# Mutating a helical minibinder against a STAS domain protein

The target is a STAS domain-containing protein from Planctomycetota, possibly a single domain of it.

Target sequence: MPLEEWSEDITIASVGDEPAFSEDMANLLQKLDERGDGCPDVVLDLAAVSYLNSSNIAQMLRLRKRLNTAGRQMRICSVEDQVWGVLMITGLDKIFEFTDDVSTALASLQLSA

Starting 73-residue binder: SPELERLERQLRMAQRFLAQFQARAAALEAAGTDPDMARILRFLIRYLKRKIRELRREIRYVRRHGGGPSSSN

The two are predicted to dock like this:
Amino acid sequence: MPLEEWSEDITIASVGDEPAFSEDMANLLQKLDERGDGCPDVVLDLAAVSYLNSSNIAQMLRLRKRLNTAGRQMRICSVEDQVWGVLMITGLDKIFEFTDDVSTALASLQLSA
Amino acid sequence: SPELERLERQLRMAQRFLAQFQARAAALEAAGTDPDMARILRFLIRYLKRKIRELRREIRYVRRHGGGPSSSN
């Protein structure tokens, strides 16, 4: 639910554990659809997330697809060890781009612009 | 042993996600929707199958050698 438009081109989405995770991701995807041609890059901040299930992973993949279709980039940050374990076992560490924190994600996006 | 317990937890996690991704991919294929997601899920399924084979090999090794090859190098 907490969405921050850091700039016209970058939105930071801070998501939490269920039940908030599913609602937060749905709201983010809806907001991106409403912007149409103005789709931003997205930083997905997992600082408040302690576990991931397959539904959460599917939502993250839908977000990735939406951003790729719009020619936009995605960064995931603030991943704690337990969540990192899930990402490594499922191979998702090879699909997404990660940084340690939001500030690093923002810098990464600005350099690749 | 702590090594064996960790590997067995990883194997159970990988197996759980494999079953869930297989079910989700089958549902998408049956509905004929979202071919890009189905393609991504099939990639993850192949990755998980390989990971499970690797974990099973490691578990067999640890069970046979009592928890580690480095103890008497």

The site is largely helical. Target I57, L61, V86, I89, T90, L92 and I95 form a mostly nonpolar surface, bordered by polar S54 and positively charged R62 and K65. The binder covers it with two helices and their connecting loop.

All structures and effects here come from comparing computer predictions of the interface, not from measurement. Mutations always refer to the binder and are made in the parent sequence, the best design so far.

1. Y47, in the second helix, lies against target T90, G91 and K94 and hydrogen-bonds to the backbone of target M88, while E5 and I45 make no steady contact. What do E5R, I45V and Y47Q do? Prediction: The mutant is predicted to bind more weakly and is set aside. Q47 only grazes target K94, and the other two stay off the interface. Losing the ring's contacts is the likeliest cost, at least with these neighbors.

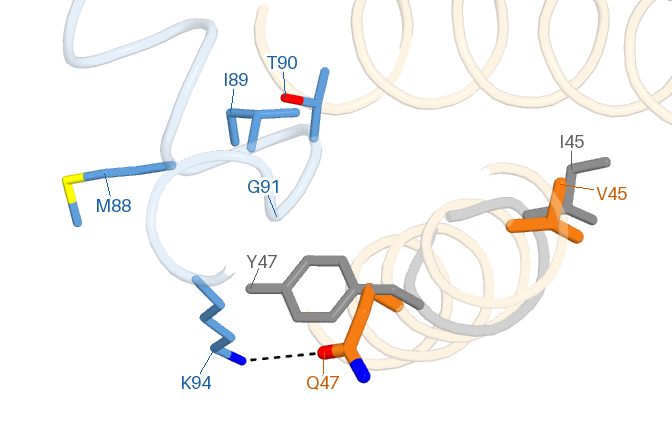
Y47Q and I45V with target M88 to G91 and K94, showing old side chains in gray, new ones in orange and target residues in blue. Dashes in these pictures mark polar contacts in a single prediction; a bond that most other predictions lack is treated as absent in the text.

2. R24, in the first helix, touches target A58, and M37, in the second, touches target L61 and R62. How do R24M and M37L fare? Prediction: They are predicted to improve binding, and both enter the parent sequence. M24 reaches target S54 as well as A58, while L37 keeps methionine's partners. An uncharged chain may suit the surface around alanine better than arginine does, though either mutation could be responsible.

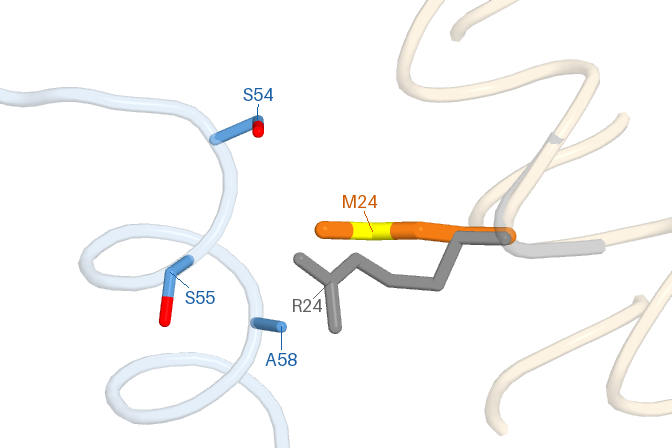
R24M beside target S54, S55 and A58.

3. Q10 and K51 touch target I89, L48 touches target I89 and T90, and Q20 hydrogen-bonds to target S54. What follows from Q10Y, Q20Y, L48N and K51W? Prediction: The set is predicted to be strongly deleterious and is dropped. No reliable binding arrangement emerges, so contacts cannot explain the result. The new rings may crowd the interface, or asparagine may be too polar for leucine's place.

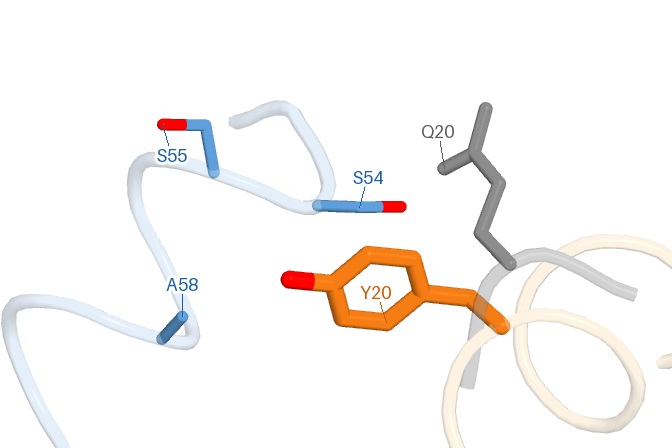
Q20Y with target S54, S55 and A58.

4. M24 rests on target S54 and A58, and L48 on target I89 and T90. What is the effect of M24Q with L48H? Prediction: Much weaker binding is predicted, so the parent sequence stands. The binder cannot be placed with confidence. Both mutations put polar groups where nonpolar chains were packed, which plausibly makes burial more costly.

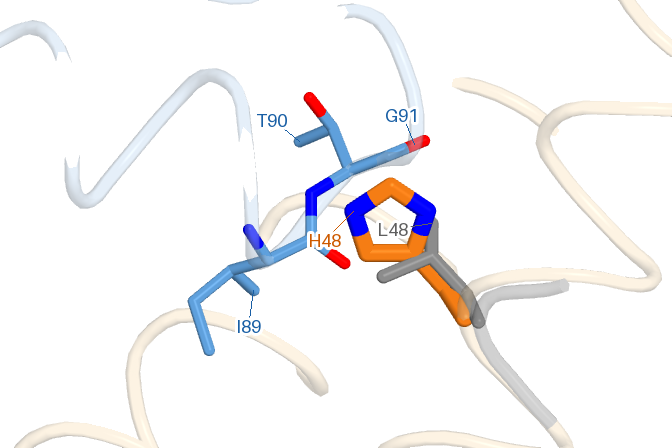
L48H, overlaid on the parent's pose, near target I89, T90 and G91.

5. F17, in the first helix, spans target N53, S54, I57, V86 and T90. M24 and L48 sit as before, and L55 has no steady partner. What about F17T, M24Q, L48W and L55W? Prediction: These are predicted to impair binding severely and are not kept. The complex becomes uncertain. Threonine probably cannot cover the ring's broad footprint, but the other mutations may share the blame.

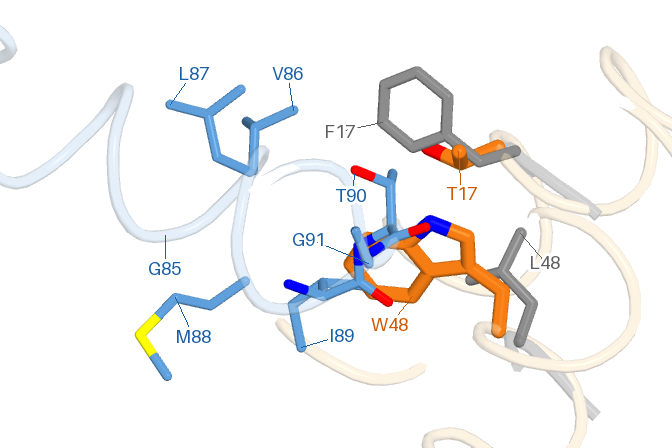
F17T and L48W, overlaid on the parent's pose, with target G85 to G91.

6. In the second helix, F43 touches target I95 and L48 touches target I89 and T90. A27, in the first, has no steady contact. How do A27G, F43W and L48V affect binding? Prediction: The combination is predicted to be beneficial and is carried forward. W43 covers target G91 and K94 as well as I95, V48 retains target T90, and G27 stays off the interface. The larger ring may supply the gain, although it is not tested alone.

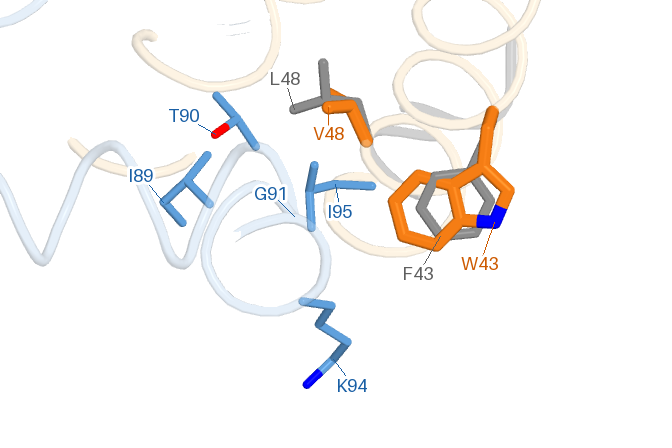
F43W and L48V with target I89, T90, G91, K94 and I95.

7. L44, in the second helix, now lies against target G91 and L92. Q20 still bonds to target S54, and K51 meets target I89. What happens with Q20T, L44E and K51W? Prediction: This mutant is predicted to bind far more weakly and is discarded. Its placement is too uncertain to assign contacts. One possible cause is burying glutamate's charge without a compensating partner.

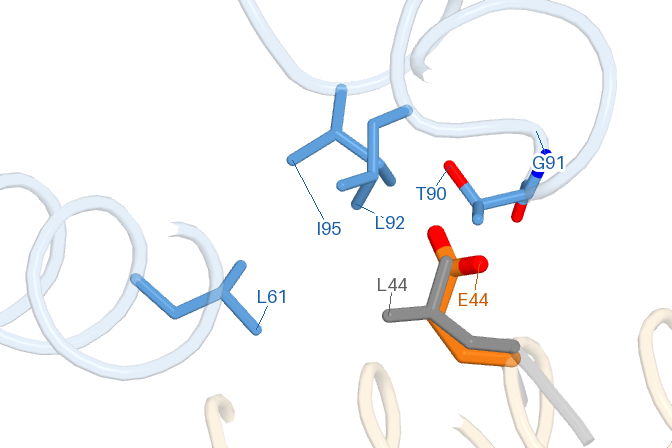
L44E among target L61, T90, G91, L92 and I95.

8. Q10 touches target I89, Q20 bonds to target S54, L44 meets target G91 and L92, and Y47 covers target T90, G91 and K94. What do Q10L, Q20E, L44S and Y47Q do together? Prediction: The mutant is predicted to bind more tightly and becomes the parent sequence. L10 and E20 preserve their predecessors' contacts, S44 hydrogen-bonds to the backbone of target T90, and Q47 touches target G91. Binder L37 also gains target A58. A small hydroxyl may fit well against the backbone here. Y47Q also occurs in mutant 1, so its companions may offset its cost or alter its effect.

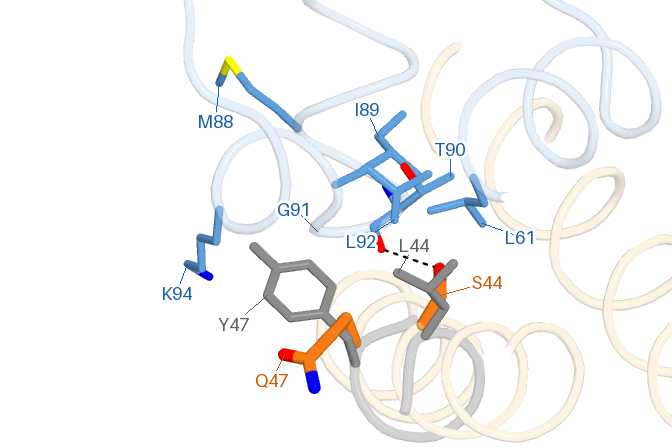
Y47Q and L44S with target L61, M88 to L92 and K94.

9. F21, in the first helix, sits on target S54, I57 and T90. M24 meets target S54 and A58, L28 grazes target R62, and I40 touches target L61. How do F21S, M24G, L28I and I40T fare? Prediction: They are predicted to impair binding greatly, and none is retained. S21 only brushes target S54, G24 and I28 lack steady contacts, and binder E20 loses its hydrogen bond. T40 touches target A58 and L61, and binder A14 and L41 gain contacts, but these apparently cannot replace the first helix's lost packing.

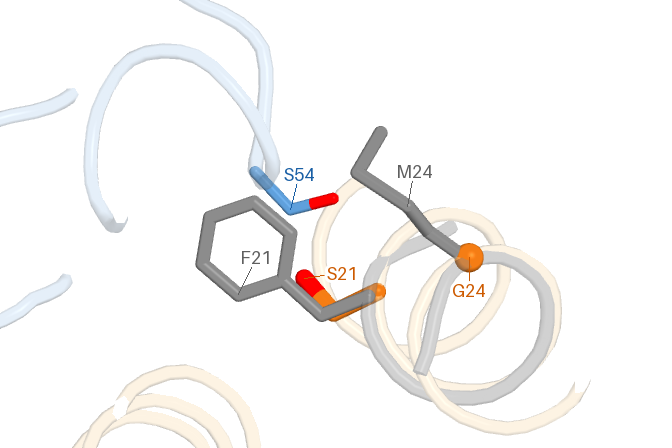
F21S and M24G near target S54, with the parent overlaid on the mutant's pose.

10. M13, in the first helix, touches target V86 and I89, and M24 touches target S54 and A58. Loop residue D34 and nearby D36 form salt bridges with target R62 and K65, respectively. What comes of M13W, M24V, D34E and D36E? Prediction: Weaker binding is predicted, leaving the parent sequence unchanged. W13 adds a hydrogen bond to target Y51 and the salt bridges survive, but V24 and binder L37 lose target A58. That loss may matter, though the mixed contact changes offer no clear explanation.

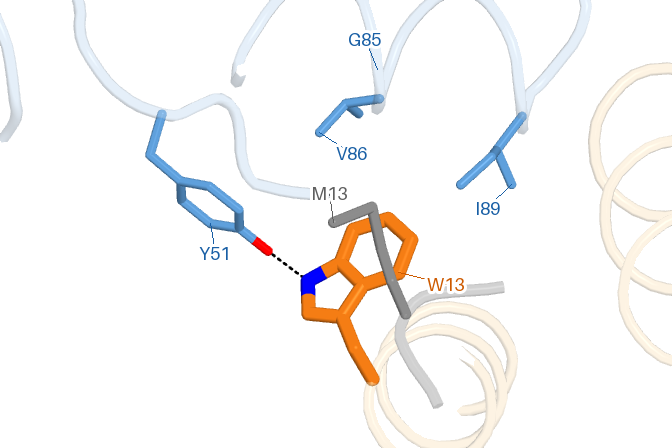
M13W with target Y51, G85, V86 and I89.

11. F17 covers target N53, S54, I57, V86 and T90, L41 grazes target L61, and W43 meets target G91 and I95. What is expected of F17Y, L41M and W43A? Prediction: The set is predicted to be highly deleterious and is dropped. Y17 hydrogen-bonds to the backbone of target L52 but leaves target S54, I57 and T90. Binder E20 also loses target S54, A43 makes no steady contact, and M41 changes little. The hydroxyl may displace the ring from its seat, compounding the removal of tryptophan.

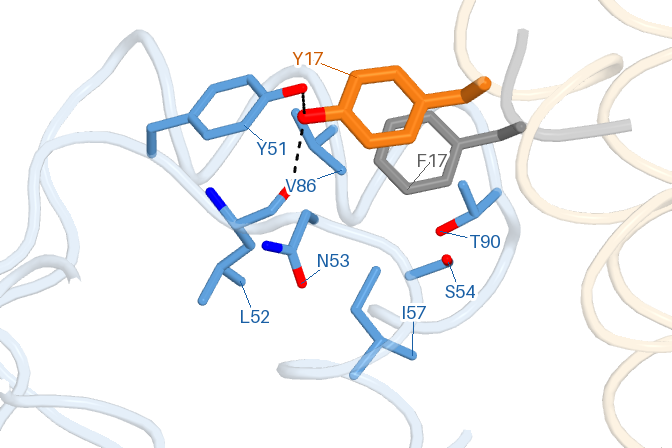
F17Y with target Y51 to S54, I57, V86 and T90.

12. I40 lies against target L61, one helical turn from W43 on target G91 and I95. What if I40F and W43L move the aromatic ring along the helix? Prediction: The pair is predicted to impair binding and is not adopted. F40 reaches target L61 and I95, but L43 has no steady partner, and binder L10 and V48 lose their packing. A ring at 40 seems an incomplete substitute for one at 43.

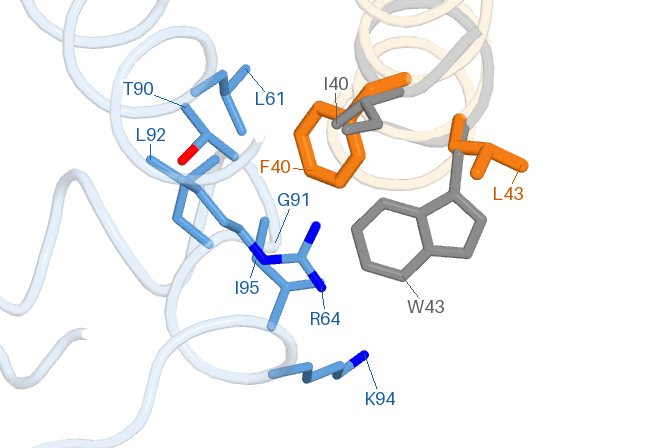
I40F and W43L with target residues including L61, G91 and I95.

13. L10 touches target I89, F17 sits around target I57 and V86, E20 bonds to target S54, and Q47 meets target G91. How do L10V, F17H, E20L and Q47N perform? Prediction: The mutant is predicted to bind much more weakly and is set aside. No dependable complex is obtained. Histidine is smaller and more polar than phenylalanine, and leucine's side chain cannot hydrogen-bond, so either could contribute.

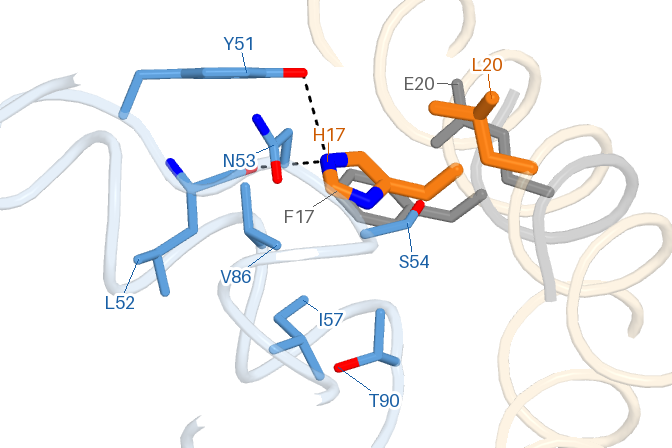
F17H and E20L with target Y51 to S54, I57, V86 and T90.

14. D34 pairs with target R62, and D36, near the start of the second helix, pairs with target K65. What do D34E and D36P change? Prediction: They are predicted to be roughly neutral, and the parent sequence is kept. E34 maintains its salt bridge, while P36 touches target K65 without one. That bridge may contribute little, and proline is often tolerated in a helix's first turn.

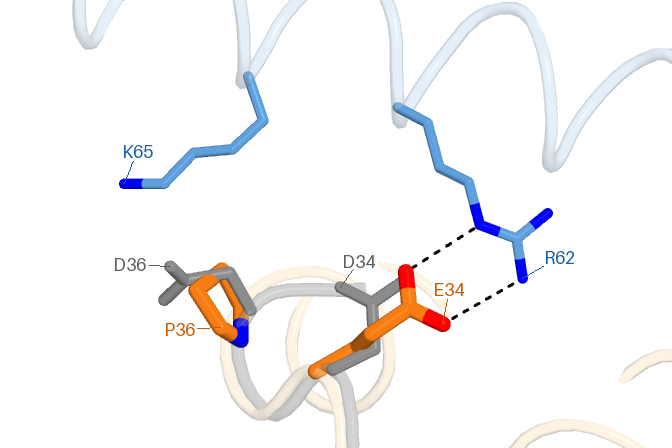
D36P and D34E beside target R62 and K65.

15. M13 rests on target V86 and I89, I40 on target L61, and K51 on target I89. What results from M13F, I40V and K51M? Prediction: Binding is predicted to be greatly impaired, so none is carried forward. F13 trades its partners for target Y51, M51 only skims target M88 and I89, and binder L10 loses target I89. V40 keeps its contact, which points to the loosened packing around target I89 as the likely cause.

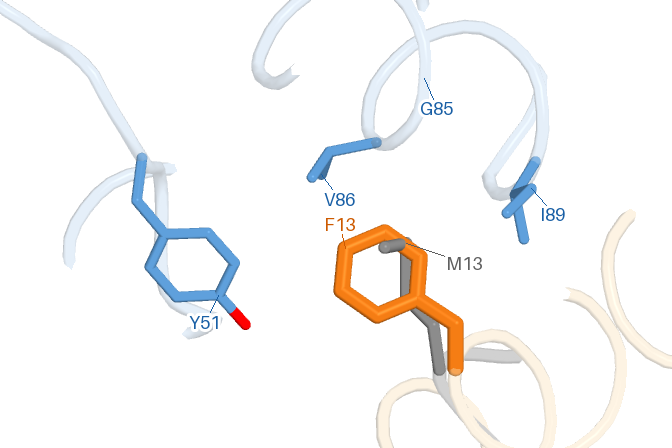
M13F with target Y51, G85, V86 and I89.

16. R16 hydrogen-bonds to target Y51, F21 covers target S54, I57 and T90, S44 bonds to the backbone of target T90, and Q47 touches target G91. What about R16D, F21R, S44Q and Q47F? Prediction: Far weaker binding is predicted, and the mutant is discarded. Its position on the target is unresolved. Arginine probably suits the nonpolar surface poorly, and glutamine's polar end may not fit where serine's does, but neither effect is isolated.

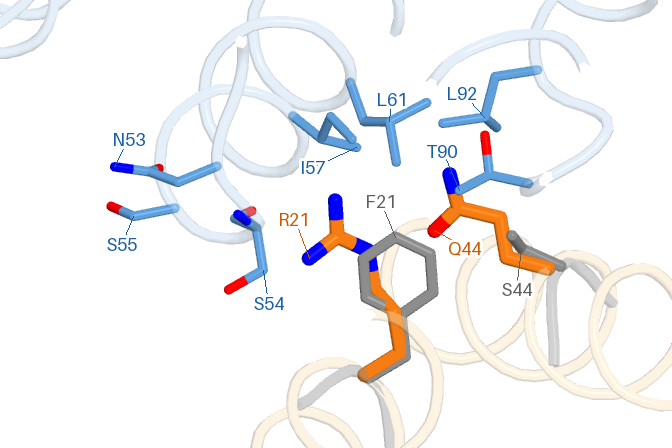
F21R and S44Q, overlaid on the parent's pose, with target residues including S54, I57, L61 and T90.

17. L37 lies against target A58, L61 and R62, and K51 against target I89. How do L37D and K51R fare? Prediction: The pair is predicted to be strongly deleterious and is not kept. D37 leaves leucine's partners for target K65, whose salt bridge shifts from binder D36 to D34. R51 still touches target I89, so lost nonpolar packing at 37 is the more plausible cause.

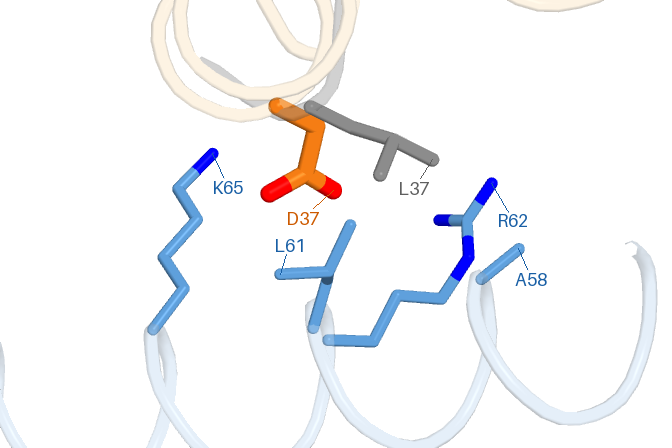
L37D with target A58, L61, R62 and K65.

18. R16 bonds to target Y51, D36 pairs with target K65, and L37 covers target A58, L61 and R62. What is the effect of R16A, D36N and L37K? Prediction: They are predicted to impair binding severely, and the parent sequence stands. The modelled complex is too uncertain to interpret. Lysine may be repelled by target R62 and K65, while the other mutations remove groups that made polar contacts.

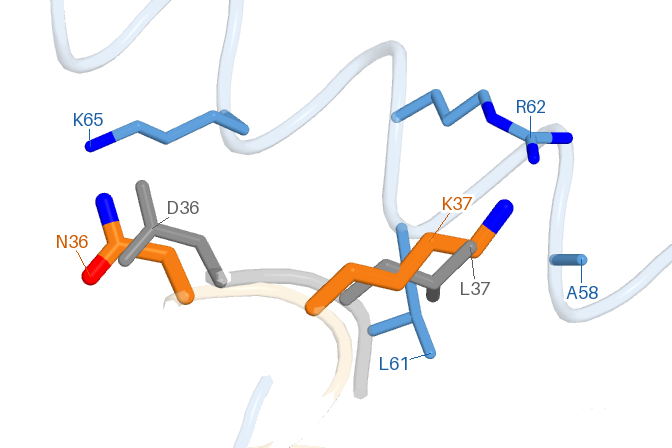
L37K and D36N, overlaid on the parent's pose, with target A58, L61, R62 and K65.

The best design is mutant 8, which is predicted to bind far more tightly than the start and has a confidently modelled interface. It carries Q10L, Q20E, R24M, A27G, M37L, F43W, L44S, Y47Q and L48V.

Final sequence: SPELERLERLLRMAQRFLAEFQAMAAGLEAAGTDPDLARILRWSIRQVKRKIRELRREIRYVRRHGGGPSSSN

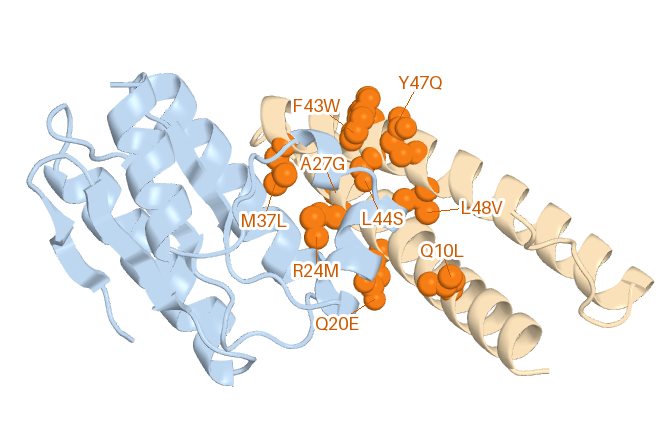
The final complex, with the target in pale blue, the binder in pale orange and side chains that differ from the start as orange spheres.

The predictions favor a nonpolar core, with binder F17 and F21 over target I57 and T90, and binder L10, M13 and K51 around target I89. They also favor methionine at 24 and leucine at 37 against target A58, isoleucine at 40 against target L61, a large aromatic at 43 by target I95, and a modest aliphatic chain at 48. Polar groups fit where they have partners: binder R16 with target Y51, E20 with target S54, S44 with the backbone of target T90, and an acid at 34 with target R62. The charge at binder position 36 appears dispensable.

The predictions disfavor charge at binder positions 21, 37 or 44, small or polar replacements for the phenylalanines, shorter chains at 24 or 43, rings at 13, and polar or bulky residues at 48. Because every mutant combines mutations, each of these preferences remains an inference.